User: The target is a CBS domain-containing protein from Bacteroidota: MNFTGVKAAEPTKSVHQYRPVTDYMTSDVITFSPDQSIADAMDTFLELRISGAPVVDHNGKILGILSEIDCLKILVDEAYHNLPHGRINVSNYMSAGVSTVPITADVLDVASKFLRTHFRRFPVVDVNGKLVGQVSRRDILKATRDMKTSTW

The starting design is a 68-residue minibinder: MTEEEKFEAEVEEKLFGKYSYFPEETQQAYLKMFREVIRAVANFPPGRKKHAHALLRNTLENLEEYDQ

Backbone model:
């Protein structure tokens, strides 16, 4: 704290320690590359029964998210002859404005983010933007149960 | 009932049943989106339509990825 304060902050003592997001996230994350064909991505969703995946460059840096909802838009665009020219890649339809969770987050940080947003999962990234995992609402539910068992 | 009408009814039943905990605005937005897609792909060639329907069904089944 600076020179002007008699008391920089009230004394705090954590009564409860929140677990880091890394205790509950999935580290084996299915990803796409931006130049991967959209048809391959659709097949992946169907084969693996997943609803979305991060898009990463060759260094693992997150570029966006592709979801099944994005793929439905492709179907509509096809039906109305609005498809992009040439080969259709993941980057043509992915969401580039990615809401992420830093690797330093704890469960409370992530829970709060889920309450403030409509996203159903978040990529977890390091300081350089490299993807290190993914956390879901279900992961946070499990973490909440663990805290209840410990503190109640 | 046409194939499309049956599928639209399936979507409505799922959204107001399994996904009844979604806010009403969200349920209505999904219903509108699914109806649009079902109608848009109605005239696809049979192979393309089967693939589109598979994607639609997978999407509908995975709206609750964060099951409670």
């Amino acid at each position: 704290m600076n020179f002007t304060g008699v008391k920089a902050a009230e004394p705090t003592k954590s009564v409860h320690q929140y677990r880091p997001v890394t205790d509950y996230m999935t580290s084996d994350v299915i990803t796409f590359s931006p130049d991967q064909s959209i048809a391959d991505a659709m097949d992946t969703f169907l084969e693996l029964r997943i609803s979305g995946a991060p898009v990463v460059d060759h260094n693992g840096k997150i570029l966006g998210i592709l979801s099944e909802i994005d793929c439905l838009k492709i179907l509509v665009d096809e039906a109305y002859h609005n498809l992009p020219h040439g080969r259709i890649n993941v980057s043509n339809y992915m969401s580039a404005g990615v809401s992420t969770v830093p690797i330093t987050a704890d469960v409370l940080d992530v829970a709060s983010k889920f309450l403030r947003t409509h996203f159903r999962r978040f990529p977890v990234v390091d300081v350089n933007g490299k993807l290190v995992g993914q956390v879901s609402r279900r992961d946070i539910l499990k973490a909440t149960r663990d805290m209840k068992t410990s503190t109640w | 009932m046409t194939e499309e009408e049956k599928f639209e009814a399936e979507v409505e039943e799922k959204l107001f049943g399994k996904y009844s905990y979604f806010p009403e605005e969200t349920q209505q937005a999904y219903l509108k989106m699914f109806r649009e897609v079902i109608r848009a792909v109605a005239n696809f060639p049979p192979g393309r339509k089967k693939h589109a329907h598979a994607l639609l069904r997978n999407t509908l089944e995975n709206l609750e990825e964060y099951d409670q």

Where do they meet?

Model: The binder's second and third helices cover a hydrophobic patch that includes target Leu46, Ile69, Leu72, Leu75 and Val76. Around it lie the target's acidic Asp43, Glu68 and Glu78 and basic Arg120 and Arg121. All structures and binding effects discussed here are computed, not measured.

User: What happens in the first trial, with the binder mutations A40L and N58M?

Model: Binder Ala40, in helix 2, rests on target Val76 and Tyr80. Binder Asn58, in helix 3, touches target Leu46 and hydrogen-bonds to Glu68 and the Phe45 backbone. The pair scores far below the start, which remains the incumbent, or best design so far. No reliable pose emerges. Leucine adds bulk and methionine gives up the amide's hydrogen bonds, but this trial cannot separate their effects.

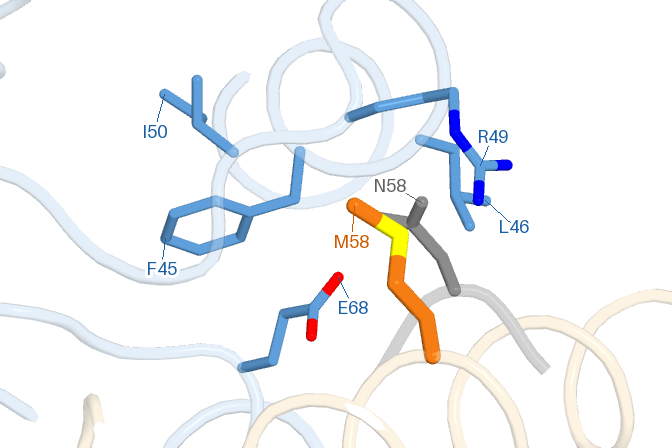
N58M near target Phe45, Leu46 and Glu68, with the old side chain gray, the new one orange and target residues blue. Dashes in these pictures mark polar contacts in a single prediction; the text follows the consensus of the predictions, so the two can differ.

User: What about A40Q with Y66S?

Model: Besides Ala40, on target Val76 and Tyr80, this replaces binder Tyr66, which lies against target Arg120, Arg121 and Arg137. The variant is predicted to bind far worse and is dropped. Its placement is uncertain, and either crowding at position 40 or losing the aromatic ring could be responsible.

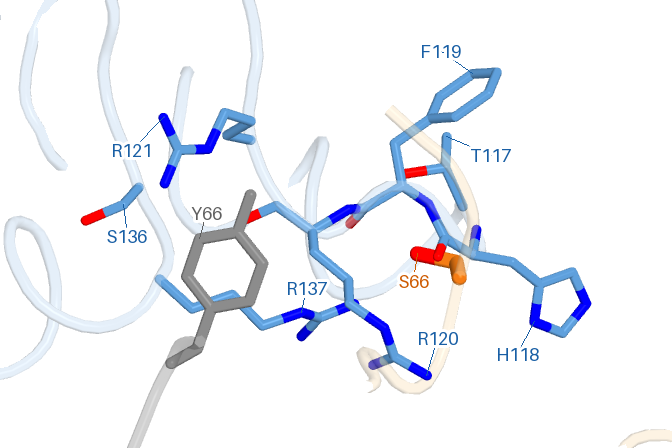
Y66S laid onto the earlier design's pose, near target Arg120, Arg121 and Arg137.

User: And R48L alone?

Model: Binder Arg48, early in helix 3, forms a salt bridge with target Glu78. The mutation is predicted to be very harmful, so arginine stays. The model finds no dependable arrangement, but leucine is shorter and uncharged, which suggests that the charge pair matters.

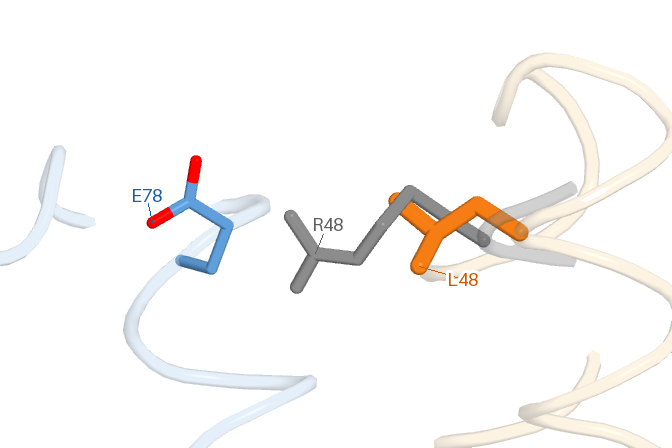
R48L beside target Glu78.

User: What does F44Y do?

Model: Binder Phe44, in the loop between helices 2 and 3, leans on target Glu78 and Ala79. Tyrosine scores below the incumbent and is not kept. It hydrogen-bonds to Glu78, while binder Ala40 loses target Val76 and binder Ala52 loses target Leu75. The new bond probably fails to repay the disturbed hydrophobic packing.

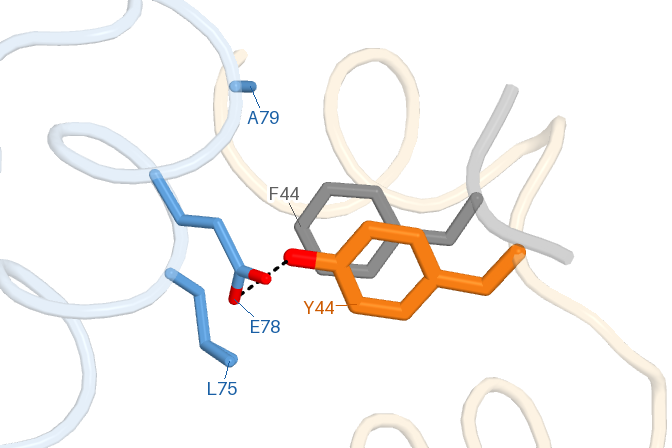
F44Y with target Leu75, Glu78 and Ala79.

User: How does N58Q fare?

Model: This lengthens the binder amide that touches target Leu46 and bonds to Glu68 and the Phe45 backbone. The variant is more likely to bind, by the model, and becomes the incumbent. Gln58 keeps those contacts and adds a hydrogen bond to the target's Ile50 backbone, while binder Asp67 gains a salt bridge to target Arg120. The extra methylene seems to bring another backbone partner within reach.

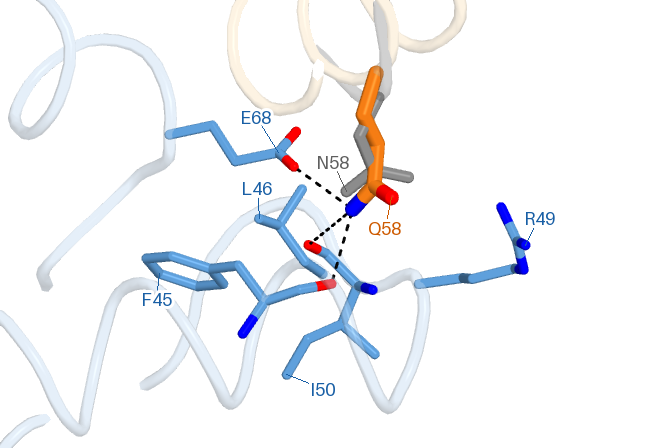
N58Q among target Phe45, Leu46, Ile50 and Glu68.

User: What about its neighbor, with T59H?

Model: Binder Thr59 sits against target Glu68 and Leu72. Histidine is predicted to bind far worse than the incumbent and is discarded. It hydrogen-bonds to target Glu68 and also reaches Ile69, but binder Leu55 loses target Cys71 and Leu72, and the Asp67 salt bridge goes. The larger ring may push neighboring binder residues away from the target.

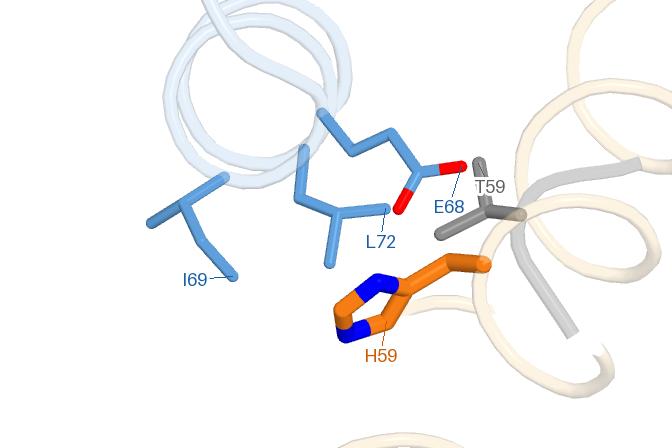
T59H with target Glu68, Ile69 and Leu72.

User: What if A40L is made by itself?

Model: In the incumbent, binder Ala40 only grazes target Ala79 and Tyr80. The mutation is predicted to be very harmful, and alanine stays. Leucine contacts target Val76, Ala79 and Tyr80, yet the distant bridge from binder Asp67 to target Arg120 disappears. Bulk here may shift the whole binder, and could have sufficed to spoil the first trial.

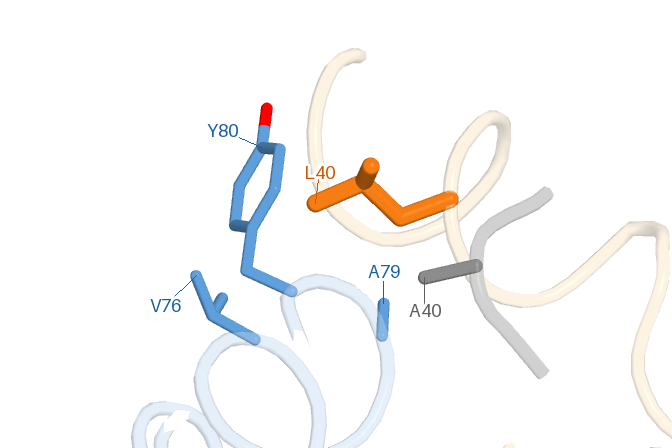
A40L beside target Val76, Ala79 and Tyr80.

User: And E65Y?

Model: Binder Glu65, late in helix 3, makes only faint contact with target Ser51, Arg120 and Arg121 at this point. The mutation is predicted to be harmless but no real gain, so the incumbent stands. Tyrosine meets target His118, and binder Glu64 replaces Asp67 as the salt-bridge partner of target Arg120. These exchanges may roughly cancel.

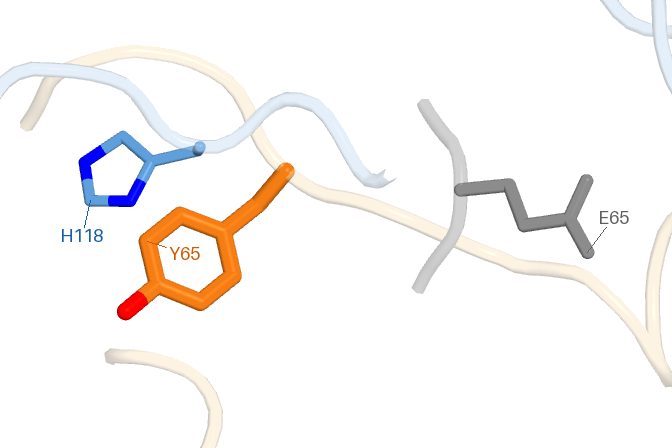
E65Y near target His118, with the old binder laid onto the new pose.

User: What comes of F34L?

Model: Binder Phe34, in helix 2, just brushes target Leu72. With leucine the design is far less likely to bind, by the model, so phenylalanine remains. No trustworthy pose results, and so light a contact does not explain the drop. The ring may support the binder's own fold.

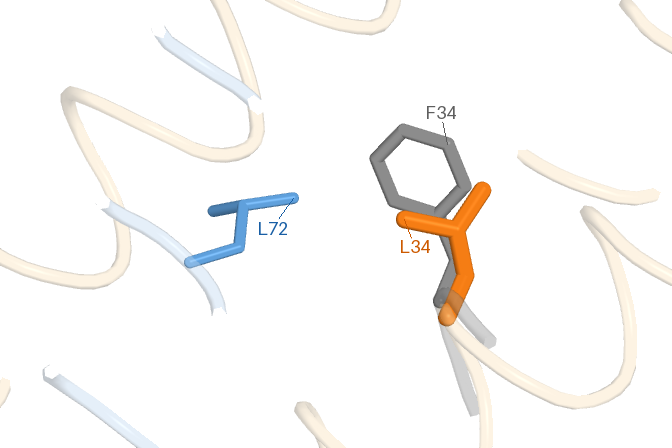
F34L laid onto the earlier design's pose, near target Leu72.

User: How about H51Y together with D67Y?

Model: Binder His51, in helix 3, hydrogen-bonds to target Asp43 and touches Leu46. Asp67, in the binder's tail, pairs with target Arg120. The combination scores above the incumbent, and both mutations are carried forward with N58Q. Tyr51 covers target Met42 and Leu46 and bonds to both the side chain and backbone of Asp43. Tyr67 settles against target Ile65 and Phe119. Both rings plausibly add useful packing, but neither can be credited alone.

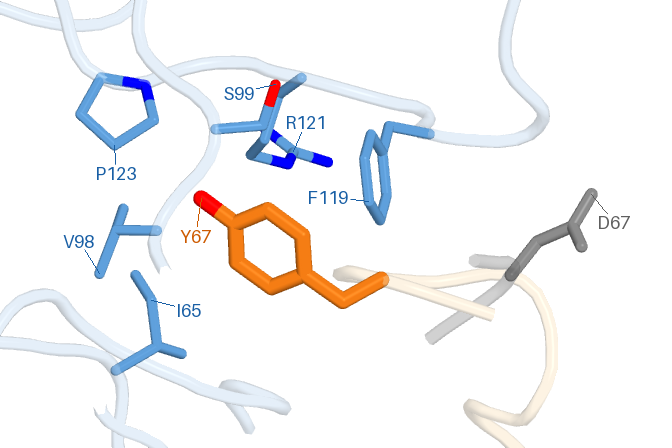
D67Y near target Ile65 and Phe119, with the old binder laid onto the new pose.

User: What do R48N and E64G do?

Model: Binder Arg48 bridges to target Glu78, while binder Glu64 lies against target Arg120 and bonds to it through its own backbone. The pair is predicted to bind worse and is set aside. Asn48 scarcely reaches Glu78, and Gly64 retains a backbone bond to Arg120. The lost salt bridge would fit the R48L result, though glycine may also loosen the helix.

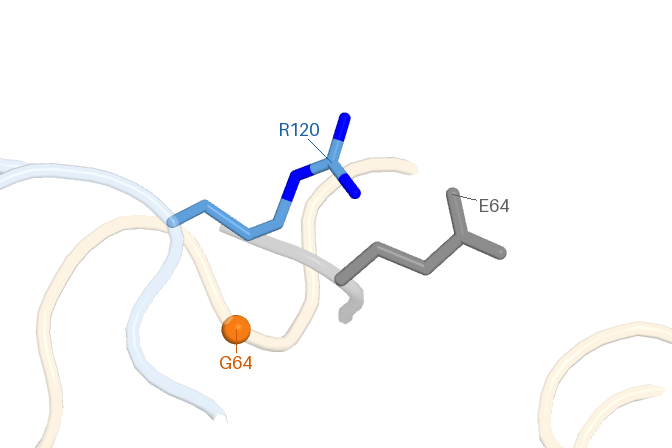
E64G beside target Arg120.

User: And H53F with T59I?

Model: Binder His53, in helix 3, has no stable contact with the target, whereas Thr59 now nestles against target Glu68, Ile69 and Leu72. This variant scores far below the incumbent, which stays. Its pose is unresolved. Together with T59H, it hints that position 59 has little spare room, but H53F could also be responsible.

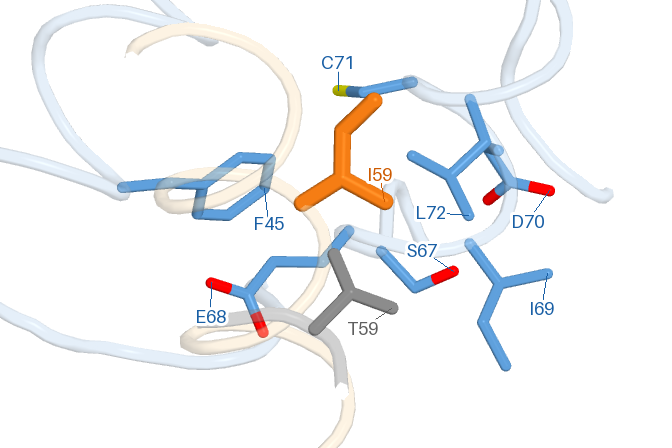
T59I laid onto the earlier design's pose, near target Glu68, Ile69 and Leu72.

User: What happens with Y66H?

Model: Binder Tyr66, at the end of helix 3, now touches target Gly52 and Arg121 and hydrogen-bonds to Gln134. The mutation is predicted to be helpful and joins the incumbent. His66 lies against target Ser51, Glu68 and Ile69, with a hydrogen bond to Glu68. Binder Val37 also gains target Leu72, and binder Ala54 gains target Leu46, although some other contacts go. A smaller polar ring seems to suit the space beside Glu68.

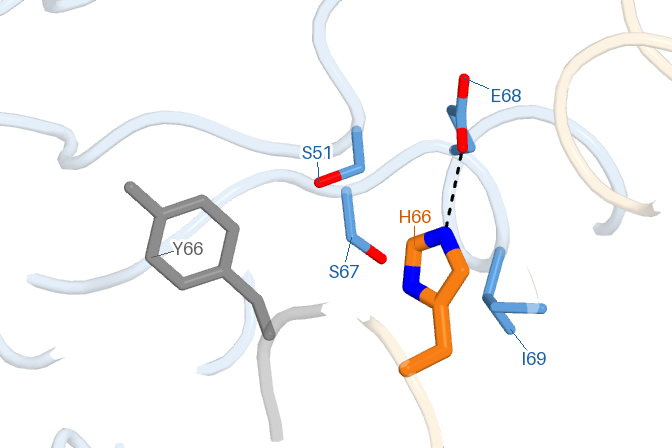
Y66H near target Ser51, Glu68 and Ile69, with the old binder laid onto the new pose.

User: What about L55R?

Model: Binder Leu55, in the middle of helix 3, fits among target Leu46, Cys71, Leu72 and Leu75. Arginine makes the design far less likely to bind, by the model, and is rejected. It only skims target Met42, Phe45, Leu46 and Leu72. This hydrophobic patch probably cannot compensate for burying a charge.

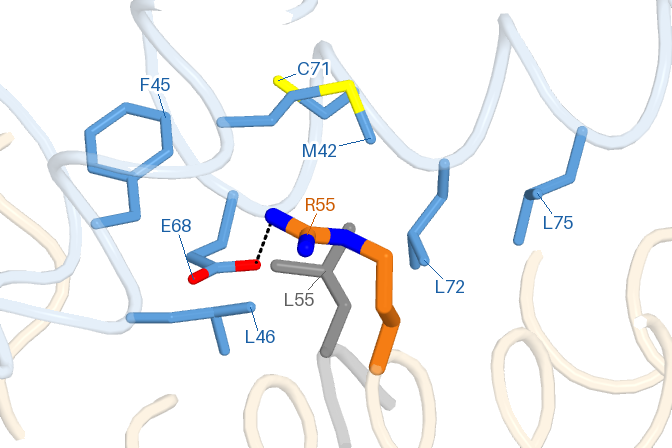
L55R among target Leu46, Cys71, Leu72 and Leu75.

User: How does A52V compare?

Model: Binder Ala52, a turn earlier, touches target Leu75. Valine scores far below the incumbent, so alanine is retained. It still meets Leu75, but binder Phe44 loses target Leu75 and Glu78, and binder Ala54 loses target Leu46. The branched side chain may act as a wedge, and valine also favors helices less than alanine does.

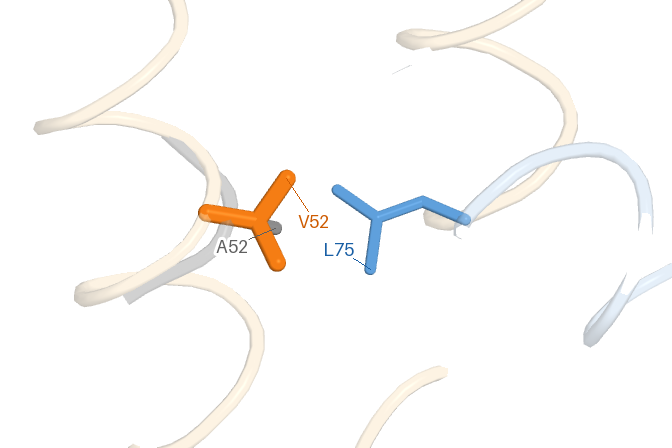
A52V beside target Leu75.

User: And E64A?

Model: Binder Glu64 now rests on target Arg120 and forms a salt bridge with it. The mutation is predicted to be harmful and is not adopted. Alanine holds Arg120 only by a backbone hydrogen bond, and binder Gln58 loses its bond to target Ile50. Losing the negative charge is a likely cause, consistent with the trial containing E64G.

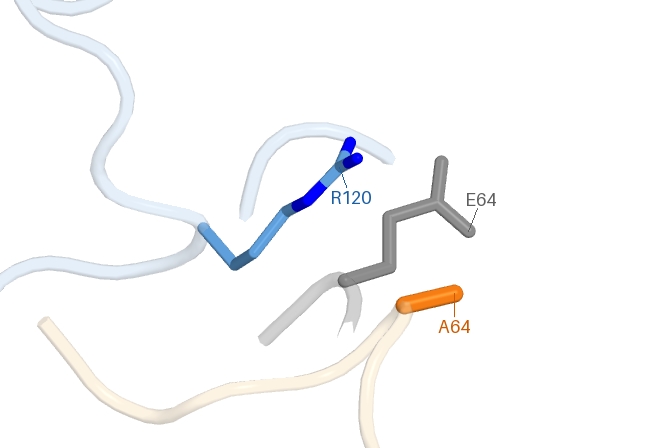
E64A with target Arg120.

User: What does A40W do?

Model: Binder Ala40 sits against target Val76 and Tyr80 in this incumbent. Tryptophan is predicted to bind far worse and is left out. It contacts target Val76 and Glu78 and bonds to the Leu75 backbone, but binder Phe44 loses target Glu78 and Ala79, and binder Arg48 loses its salt bridge. As leucine and glutamine also suggest, there seems to be room here for only a small residue.

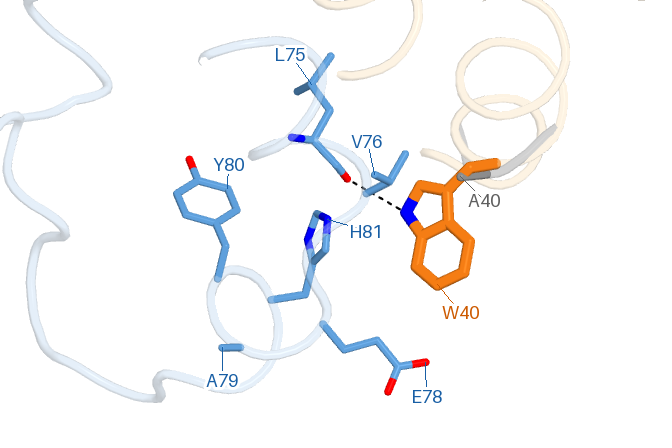
A40W near target Leu75, Val76, Glu78 and Tyr80.

User: Which design comes out best overall?

Model: The incumbent with H51Y, N58Q, Y66H and D67Y is predicted to bind far better than the start, with a confidently modelled interface. Its sequence is: MTEEEKFEAEVEEKLFGKYSYFPEETQQAYLKMFREVIRAVANFPPGRKKYAHALLRQTLENLEEHYQ

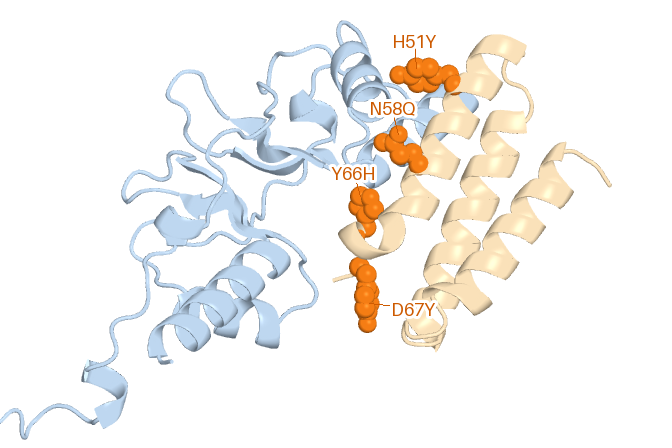
The whole final complex, with the target pale blue, the binder pale orange and side chains that differ from the start as orange spheres.

User: So what does this target want from a binder?

Model: The predictions favor a closely fitted hydrophobic center. Binder Leu55 sits among target Leu46, Cys71, Leu72 and Leu75, supported by binder Val37, Phe44 and Leu56. The nearby binder positions do best small, with alanine at 40 and 52 and threonine at 59, while Phe34 is worth keeping despite its slight contact.

Around that center, they favor polar groups with suitable reach: glutamine at binder position 58 for the target's Phe45 and Ile50 backbones and Glu68, and histidine at 66, also for Glu68. Tyrosines at binder positions 51 and 67 are favored as a pair, ending up at target Met42, Asp43 and Leu46 and at His118, respectively. Opposite charges mark the two ends, with binder Arg48 facing target Glu78 and binder Glu64 facing target Arg120.

The predictions disfavor a charge at position 55, a hydroxyl on Phe44, removal of either of those salt bridges, and extra bulk at 40, 52 or 59, where a larger side chain can keep or gain its own contacts while other residues lose theirs.